Substitutions in a nanobody designed against a Puccinia hydrophobin

The target is a hydrophobin from Puccinia graminis f. sp. tritici.

Target sequence: MNLSSLLGISMVLFSLQLQMAMVESMGCGNAGNDFKYAGCAKHLKKEAFPGGDPRYWSWMMDVIPPPWKTDHYDCKGTNYPYEVCCSIHVENIKNARDTRLAYLCRKPNGANLQL

Starting nanobody, numbered sequentially along its chain: QLQLVESGGGLVQPGGSLRLSCEASGSTISGYLMAWYRQAPGKQRELVAWILGNGLTYYADSVKGRFTISRDNAKNTVYLQMNSLRPEDTAIYYCAAWPLPLPDETFHWGKGTPVTVSS

The two are predicted to dock like this:
Amino acid sequence: MNLSSLLGISMVLFSLQLQMAMVESMGCGNAGNDFKYAGCAKHLKKEAFPGGDPRYWSWMMDVIPPPWKTDHYDCKGTNYPYEVCCSIHVENIKNARDTRLAYLCRKPNGANLQL
Amino acid sequence: QLQLVESGGGLVQPGGSLRLSCEASGSTISGYLMAWYRQAPGKQRELVAWILGNGLTYYADSVKGRFTISRDNAKNTVYLQMNSLRPEDTAIYYCAAWPLPLPDETFHWGKGTPVTVSS
């Protein structure tokens, strides 16, 4: 491989790394391979936890795609303060029980959501 | 159809231990929240613990530190290790499951296994 080919390959690899860095600046590069859809979450309301024990409830949650900020996606300045990385398109996560959210999503660092 | 069968209940003295098992069939449990509930005579059914497929757990305050929920997805089984048992732990213990990938929250119940903690 000549030097020009190596530089061309390097430019392509750099472009791919930049695209990967933009995905990681959305916060999901470290969440695990299955949790690639960035989102911003909030509590909506409490509902009874299933199973008939009235002492326990779940938070019902909403998730939006994170807003674009200049050079990255960010939940700051939204009413949706919890950064999440989800296994499905976040537009499909509406009025979801917190235990379902904890199954579908991780924190950006790959840790489980705190319920 | 998901079916749940509990086992491991019985009579035990205060301070003793029991391990409950809940074997699932008809579907894999990996996408389910798995839970233990209990109901003593004349009382409401109460949540004891739950576990997600990712290992996240919850325990009721009355059992925290004494009971451990675990799951073995390869055996399609959930366990409840009950240590330092007290007379107030006496109840029928039920395994329960509900699917998490779907918005449909169909709840599945086992038949229950009785636990008696008595001198």

All structures and binding outcomes are computational predictions, and none has been measured.

Trial 1 changes L to I at position 52, in CDR2, where the leucine only grazes target T99 and A102. The variant is predicted to be affinity-enhancing and becomes the running best. I52 rests against target A102, while binder W98 loses contact with target R97. The beta-branched side chain probably fits this helical surface more closely.

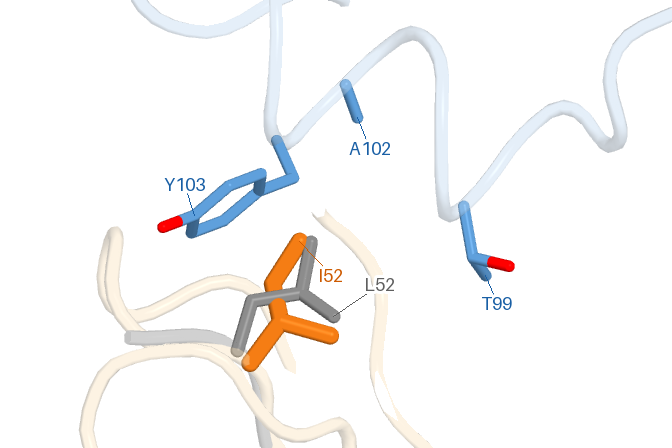
L to I at position 52, with the old side chain gray, the new one orange, and target T99, A102 and Y103 blue. In every panel, a dashed line is a polar contact in that particular model; the text follows the consensus of the predictions, so the two can differ.

Trial 2 changes G to P at position 31, a CDR1 site in marginal contact with target Y103. When this is introduced into the running best, predicted binding is essentially unchanged, and G31 stays. Proline makes the same marginal contact, suggesting that the loop tolerates a stiffer backbone without benefiting from it.

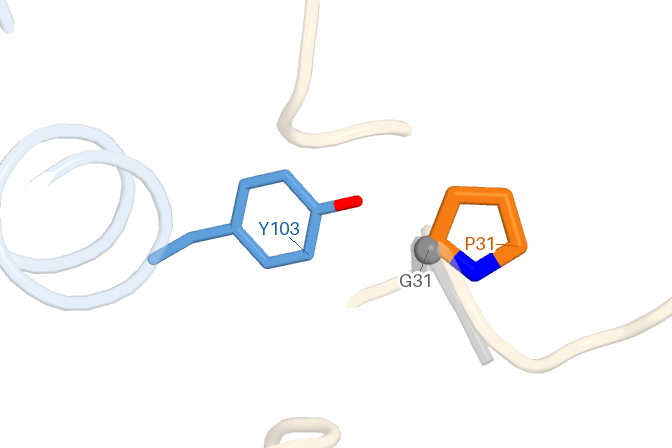
G to P at position 31, beside target Y103.

Trial 3 combines L to F at position 56, P to Y at 101, E to Y at 105 and F to W at 107. Beforehand, L56 contacts target N112 and L115, P101 engages target R100 and Y103, E105 forms a salt bridge with target R97, and F107 covers target P50 and G51. The computed verdict is an impaired binder, and nothing is kept. W107 retains the old contacts, but F56 and Y101 only brush the target, and Y105 trades the salt bridge for target P50. Any of these losses may contribute.

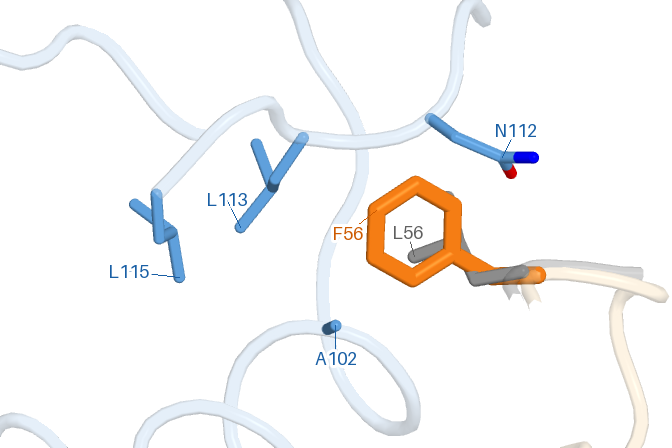
L to F at position 56, with target A102, N112, L113 and L115.

Trial 4 makes S to W at position 30, G to L at 31, L to I at 56 and L to D at 100. S30 and G31 skim target Y103, and L56 meets target N112 and L115. In CDR3, L100 lies against target T99 and Y103, its backbone hydrogen-bonded to target R100. Predicted binding is greatly worsened, and the set is dropped. The variant cannot be placed reliably, so its contacts are unknown. A charge at the hydrophobic contact of position 100 is one possible cause.

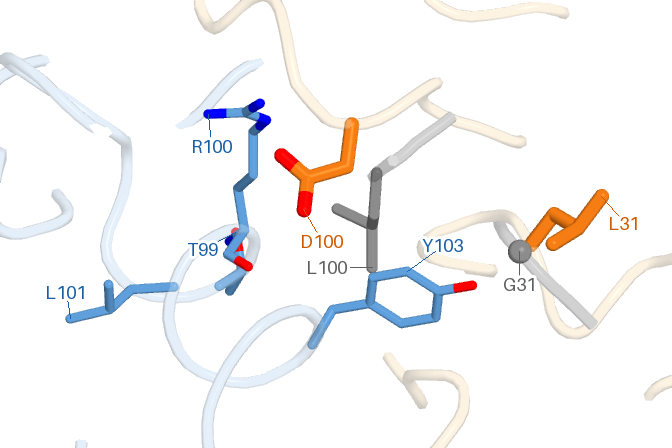
L to D at position 100 and G to L at 31, laid onto the earlier design's pose near target T99, R100 and Y103.

Trial 5 isolates L to F at position 56, replacing the CDR2 leucine that touches target N112 and L115. The target is expected to find this variant a looser partner, so L56 stays. F56 reaches target A102, N112 and L113, but binder N54 loses a hydrogen bond to target N112, and binder E46 approaches the like-charged target D53. The ring may shift the binder at the expense of polar contacts.

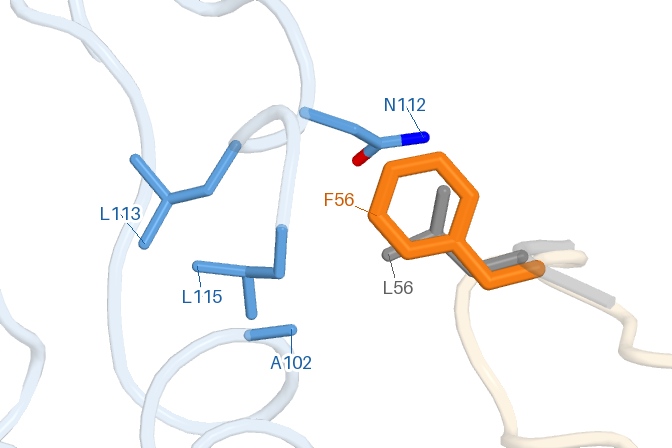
L to F at position 56, among target A102, N112, L113 and L115.

Trial 6 changes L to Y at position 100, where leucine sits against target T99 and Y103. The model says this greatly weakens the interface, and L100 is retained. Y100 keeps target Y103 and the backbone bond to target R100, but not target T99. Binder L56, W98 and P101 lose contact with target N112, F49 and Y103, respectively, despite gains by binder L33 and W98 elsewhere. Tyrosine is probably too bulky to sit here without disturbing its neighbors.

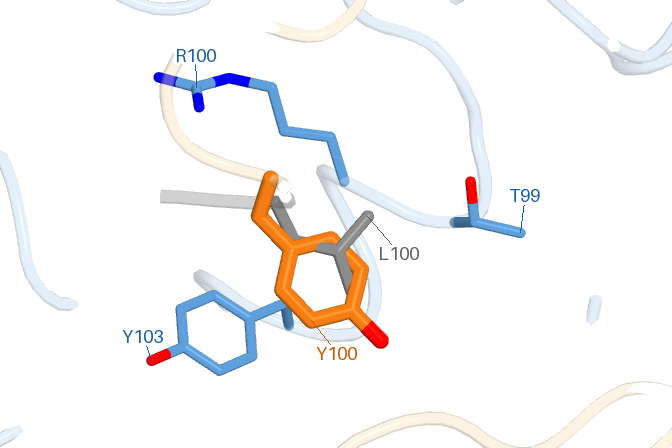
L to Y at position 100, with target T99, R100 and Y103.

Trial 7 combines W to H at position 50, I to Y at 52, L to D at 100 and E to Q at 105. W50 spans target F49, T99 and L115, I52 and L100 rest on the target helix, and E105 pairs with target R97. The variant is predicted to be strongly affinity-lowering and is discarded. No dependable binding geometry emerges. Losing hydrophobic bulk and a charge pair together could account for this, but the effects cannot be separated.

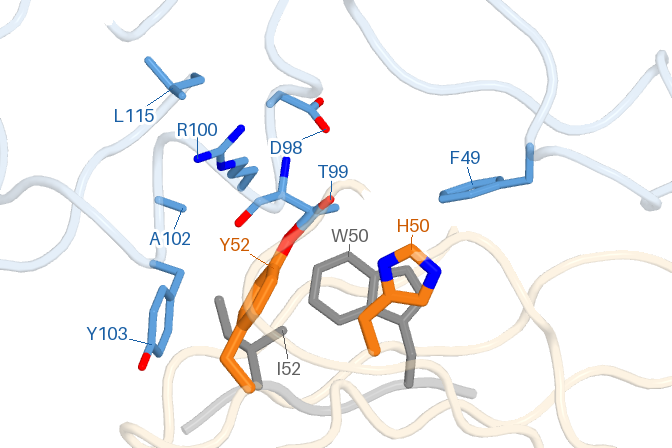
I to Y at position 52 and W to H at 50, near target F49, T99, A102 and L115.

Trial 8 changes N to H at position 54, where the CDR2 asparagine hydrogen-bonds to target N112 and the backbone of target A102. With histidine in the running best, modelled binding is about the same, and N54 stays. H54 gives up those bonds and leans on target R106, a contact that may compensate for them.

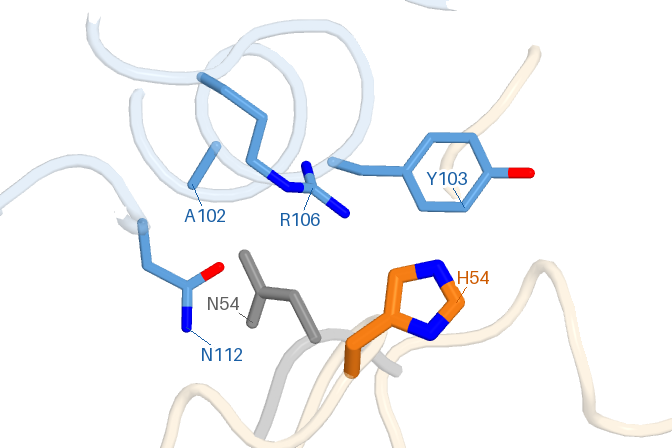
N to H at position 54, with target A102, R106 and N112.

Trial 9 changes F to L at position 107, where the CDR3 phenylalanine covers P50 and G51 of a target loop. The predicted verdict is an improved binder, and L107 is carried forward. Leucine retains only target P50, and binder L100 loses target T99. The contacts do not explain the gain, though a smaller side chain may settle more easily against the loop.

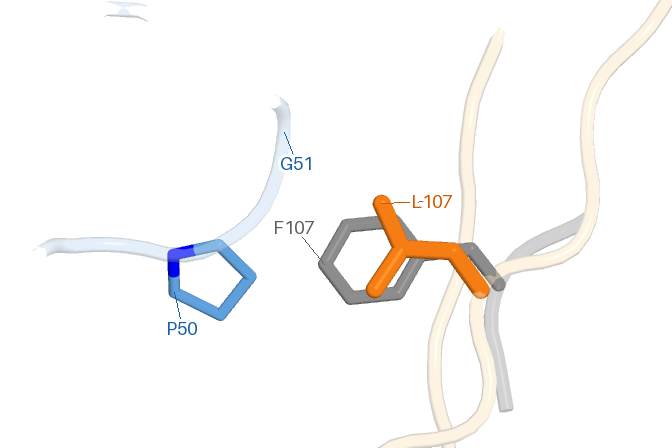
F to L at position 107, beside target P50 and G51.

Trial 10 changes N to M at position 54, which now touches target R106 as well as bonding to target A102 and N112. Computed binding is worsened, so N54 remains. M54 finds no lasting contact, binder I52 shifts from target A102 to T99, and binder L56 loses target N112. Unlike histidine, methionine apparently offers nothing in exchange for the hydrogen bonds.

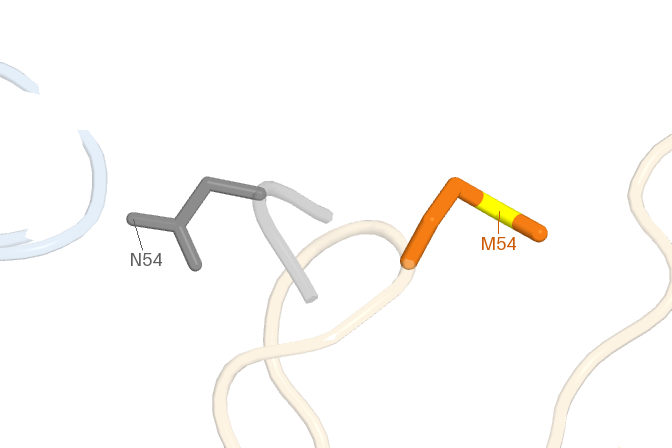
N to M at position 54, with the old binder laid onto the new pose and no target residue near enough to draw.

Trial 11 makes S to T at position 30, G to E at 31, I to T at 52 and L to I at 102. S30 and G31 lie at the edge of target Y103, I52 contacts target A102 and Y103, and the L102 backbone bonds to target R100. The target is expected to find this a much looser partner, and the running best stands. T30 and E31 remain peripheral, T52 only grazes target T99, and I102 has no stable contact. A poorer hold on the helix is a plausible shared cause.

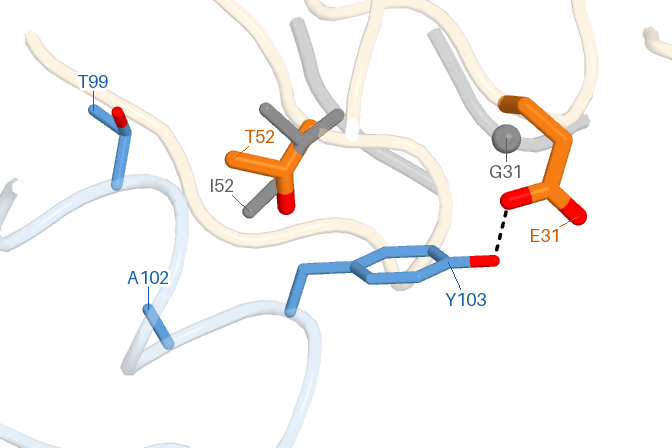
I to T at position 52 and G to E at 31, with target T99, A102 and Y103.

Trial 12 combines G to P at position 31, L to I at 56, Y to F at 58 and P to A at 101. G31 skims target Y103, L56 meets target N112 and L115, and Y58 lies against target Y56. P101 touches target Y103 and bonds through its backbone to target R100. The model says the set strengthens the interface, and all four substitutions are kept. P31 stays peripheral, while I56, F58 and A101 retain target N112, Y56 and R100, respectively. Binder L47 gains packing against target D53, and binder L100 regains target T99. The binder may seat better overall, but no single substitution can be credited.

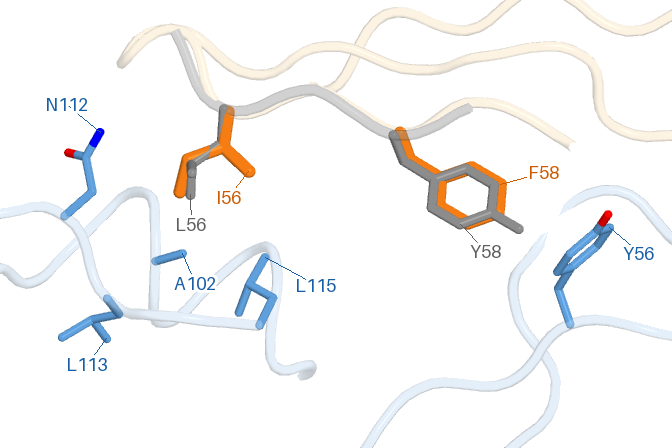
L to I at position 56 and Y to F at 58, near target Y56, N112 and L115.

Trial 13 makes N to Y at position 54, L to I at 100, A to D at 101 and L to Y at 107. N54 bonds to target A102 and N112, L100 contacts target T99, R100 and Y103, A101 bonds to target R100, and L107 touches target P50. The variant is predicted to be sharply affinity-lowering and is set aside. D101 forms a salt bridge with target R100 and Y107 adds target G51, but Y54 disengages, and positions 100 and 101 lose their backbone bonds. These losses probably outweigh the new charge pair.

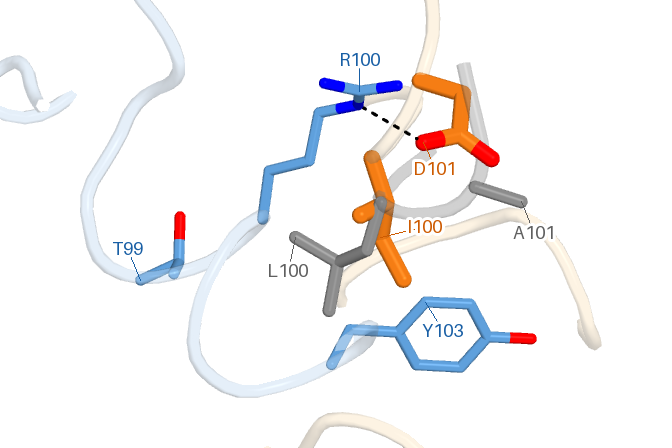
L to I at position 100 and A to D at 101, with target T99, R100 and Y103.

Trial 14 changes W to A at position 50, where the CDR2 tryptophan spans target F49, T99 and L115. When alanine enters the running best, predicted binding is weakened, and W50 stays. A50 scarcely reaches target F49, and binder N54 loses its backbone bond to target N112. A methyl group likely leaves this largely hydrophobic patch underfilled.

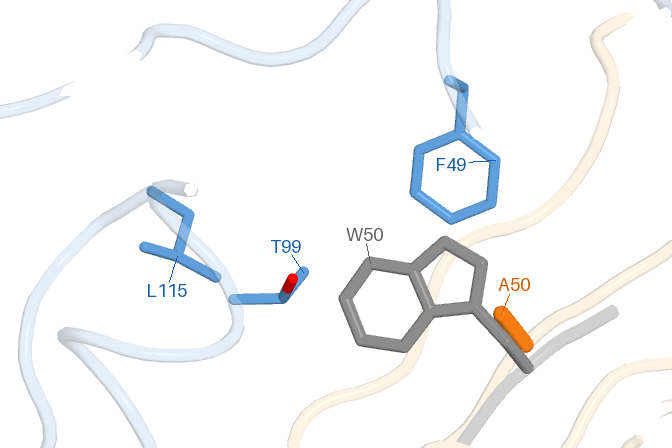
W to A at position 50, with target F49, T99 and L115.

Trial 15 combines F to I at position 58, A to Q at 101, E to D at 105 and L to W at 107. The old residues engage target Y56, R100, R97 and P50, respectively. The computed verdict is a severely impaired binder, which is not adopted. I58 loses its contact, Q101 loses the backbone bond, and D105 pairs with target R100 instead of R97. W107 spreads over target F49, P50 and G51, while binder L47 and W98 lose target F49. Crowding by the larger ring may be part of the cost.

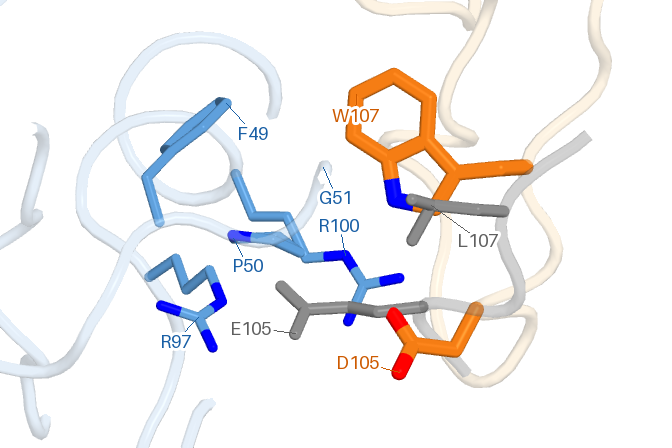
L to W at position 107 and E to D at 105, near target F49, P50, R97 and R100.

Trial 16 makes F to N at position 58, W to E at 98, A to P at 101 and L to F at 107. F58 contacts target Y56, W98 covers target F49 and P50, A101 bonds to target R100, and L107 meets target P50. Predicted binding is far worse, and none is retained. P101 keeps the backbone bond and F107 adds target G51, but N58 loses target Y56 and E98 loses target F49. Removing these aromatic contacts probably compounds the return to the less favored F107.

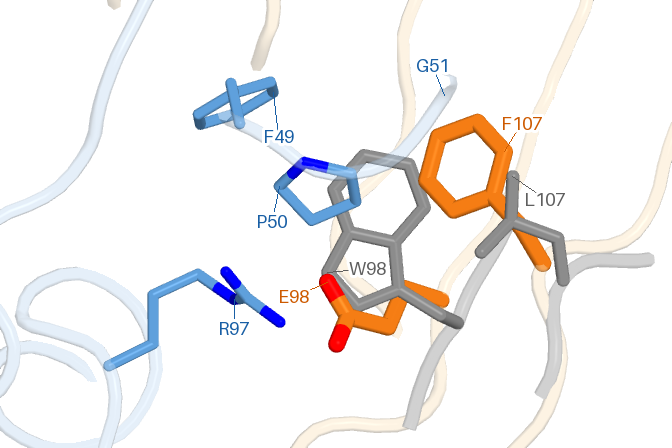
L to F at position 107 and W to E at 98, with target F49, P50, G51 and R97.

Trial 17 changes W to Y at position 50, again replacing the ring that contacts target F49, T99 and L115. The target is expected to find this an essentially unchanged partner, and W50 is retained. Y50 holds target F49 and T99 without reaching L115, suggesting that a large aromatic ring over those two residues is sufficient.

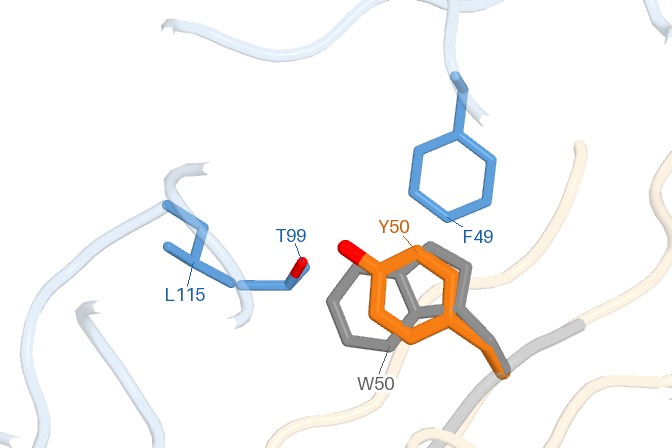
W to Y at position 50, with target F49, T99 and L115.

The overall best is the design from trial 12, predicted to bind far better than the start, with a confidently modelled interface. It carries P31, I52, I56, F58, A101 and L107.

Final sequence: QLQLVESGGGLVQPGGSLRLSCEASGSTISPYLMAWYRQAPGKQRELVAWIIGNGITFYADSVKGRFTISRDNAKNTVYLQMNSLRPEDTAIYYCAAWPLALPDETLHWGKGTPVTVSS

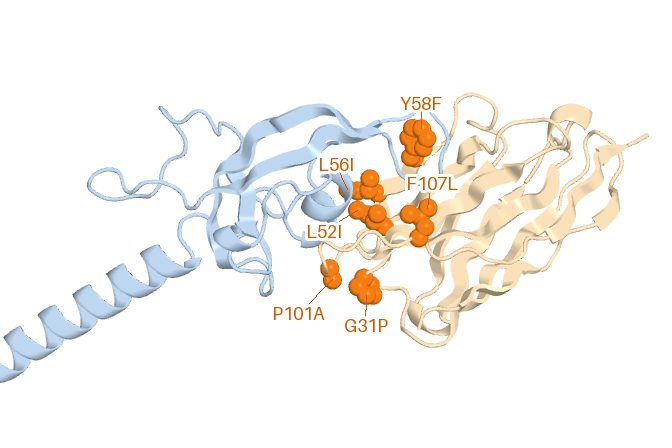
The final complex, with the target pale blue, the binder pale orange and side chains that differ from the start as orange spheres.

The predictions favor a binder that holds both the target helix around T99 to Y103 and the target loop from F49 to Y56. On the helix, they favor aliphatic side chains, I52 and L100, with the backbone of binder positions 100 to 102 hydrogen-bonded to target R100. Against the loop, they favor tryptophan or tyrosine at position 50 and leucine over phenylalanine at 107. Aromatic residues at 58 and 98, and the E105 salt bridge to target R97, also appear useful, although these positions change only in combinations. Framework residues Y37, E46, L47 and W109 contact the same loop but are untested.

Near target N112, the predictions favor asparagine or histidine at position 54 and leucine or isoleucine at 56. They disfavor alanine at 50, methionine at 54, phenylalanine at 56 and especially tyrosine at 100. Aspartate at 100 and larger rings at 107 occur only in combinations predicted to bind worse, so they are suspect without being individually proven harmful. In general, added bulk or a new salt bridge is not favored when it displaces existing packing and backbone hydrogen bonds.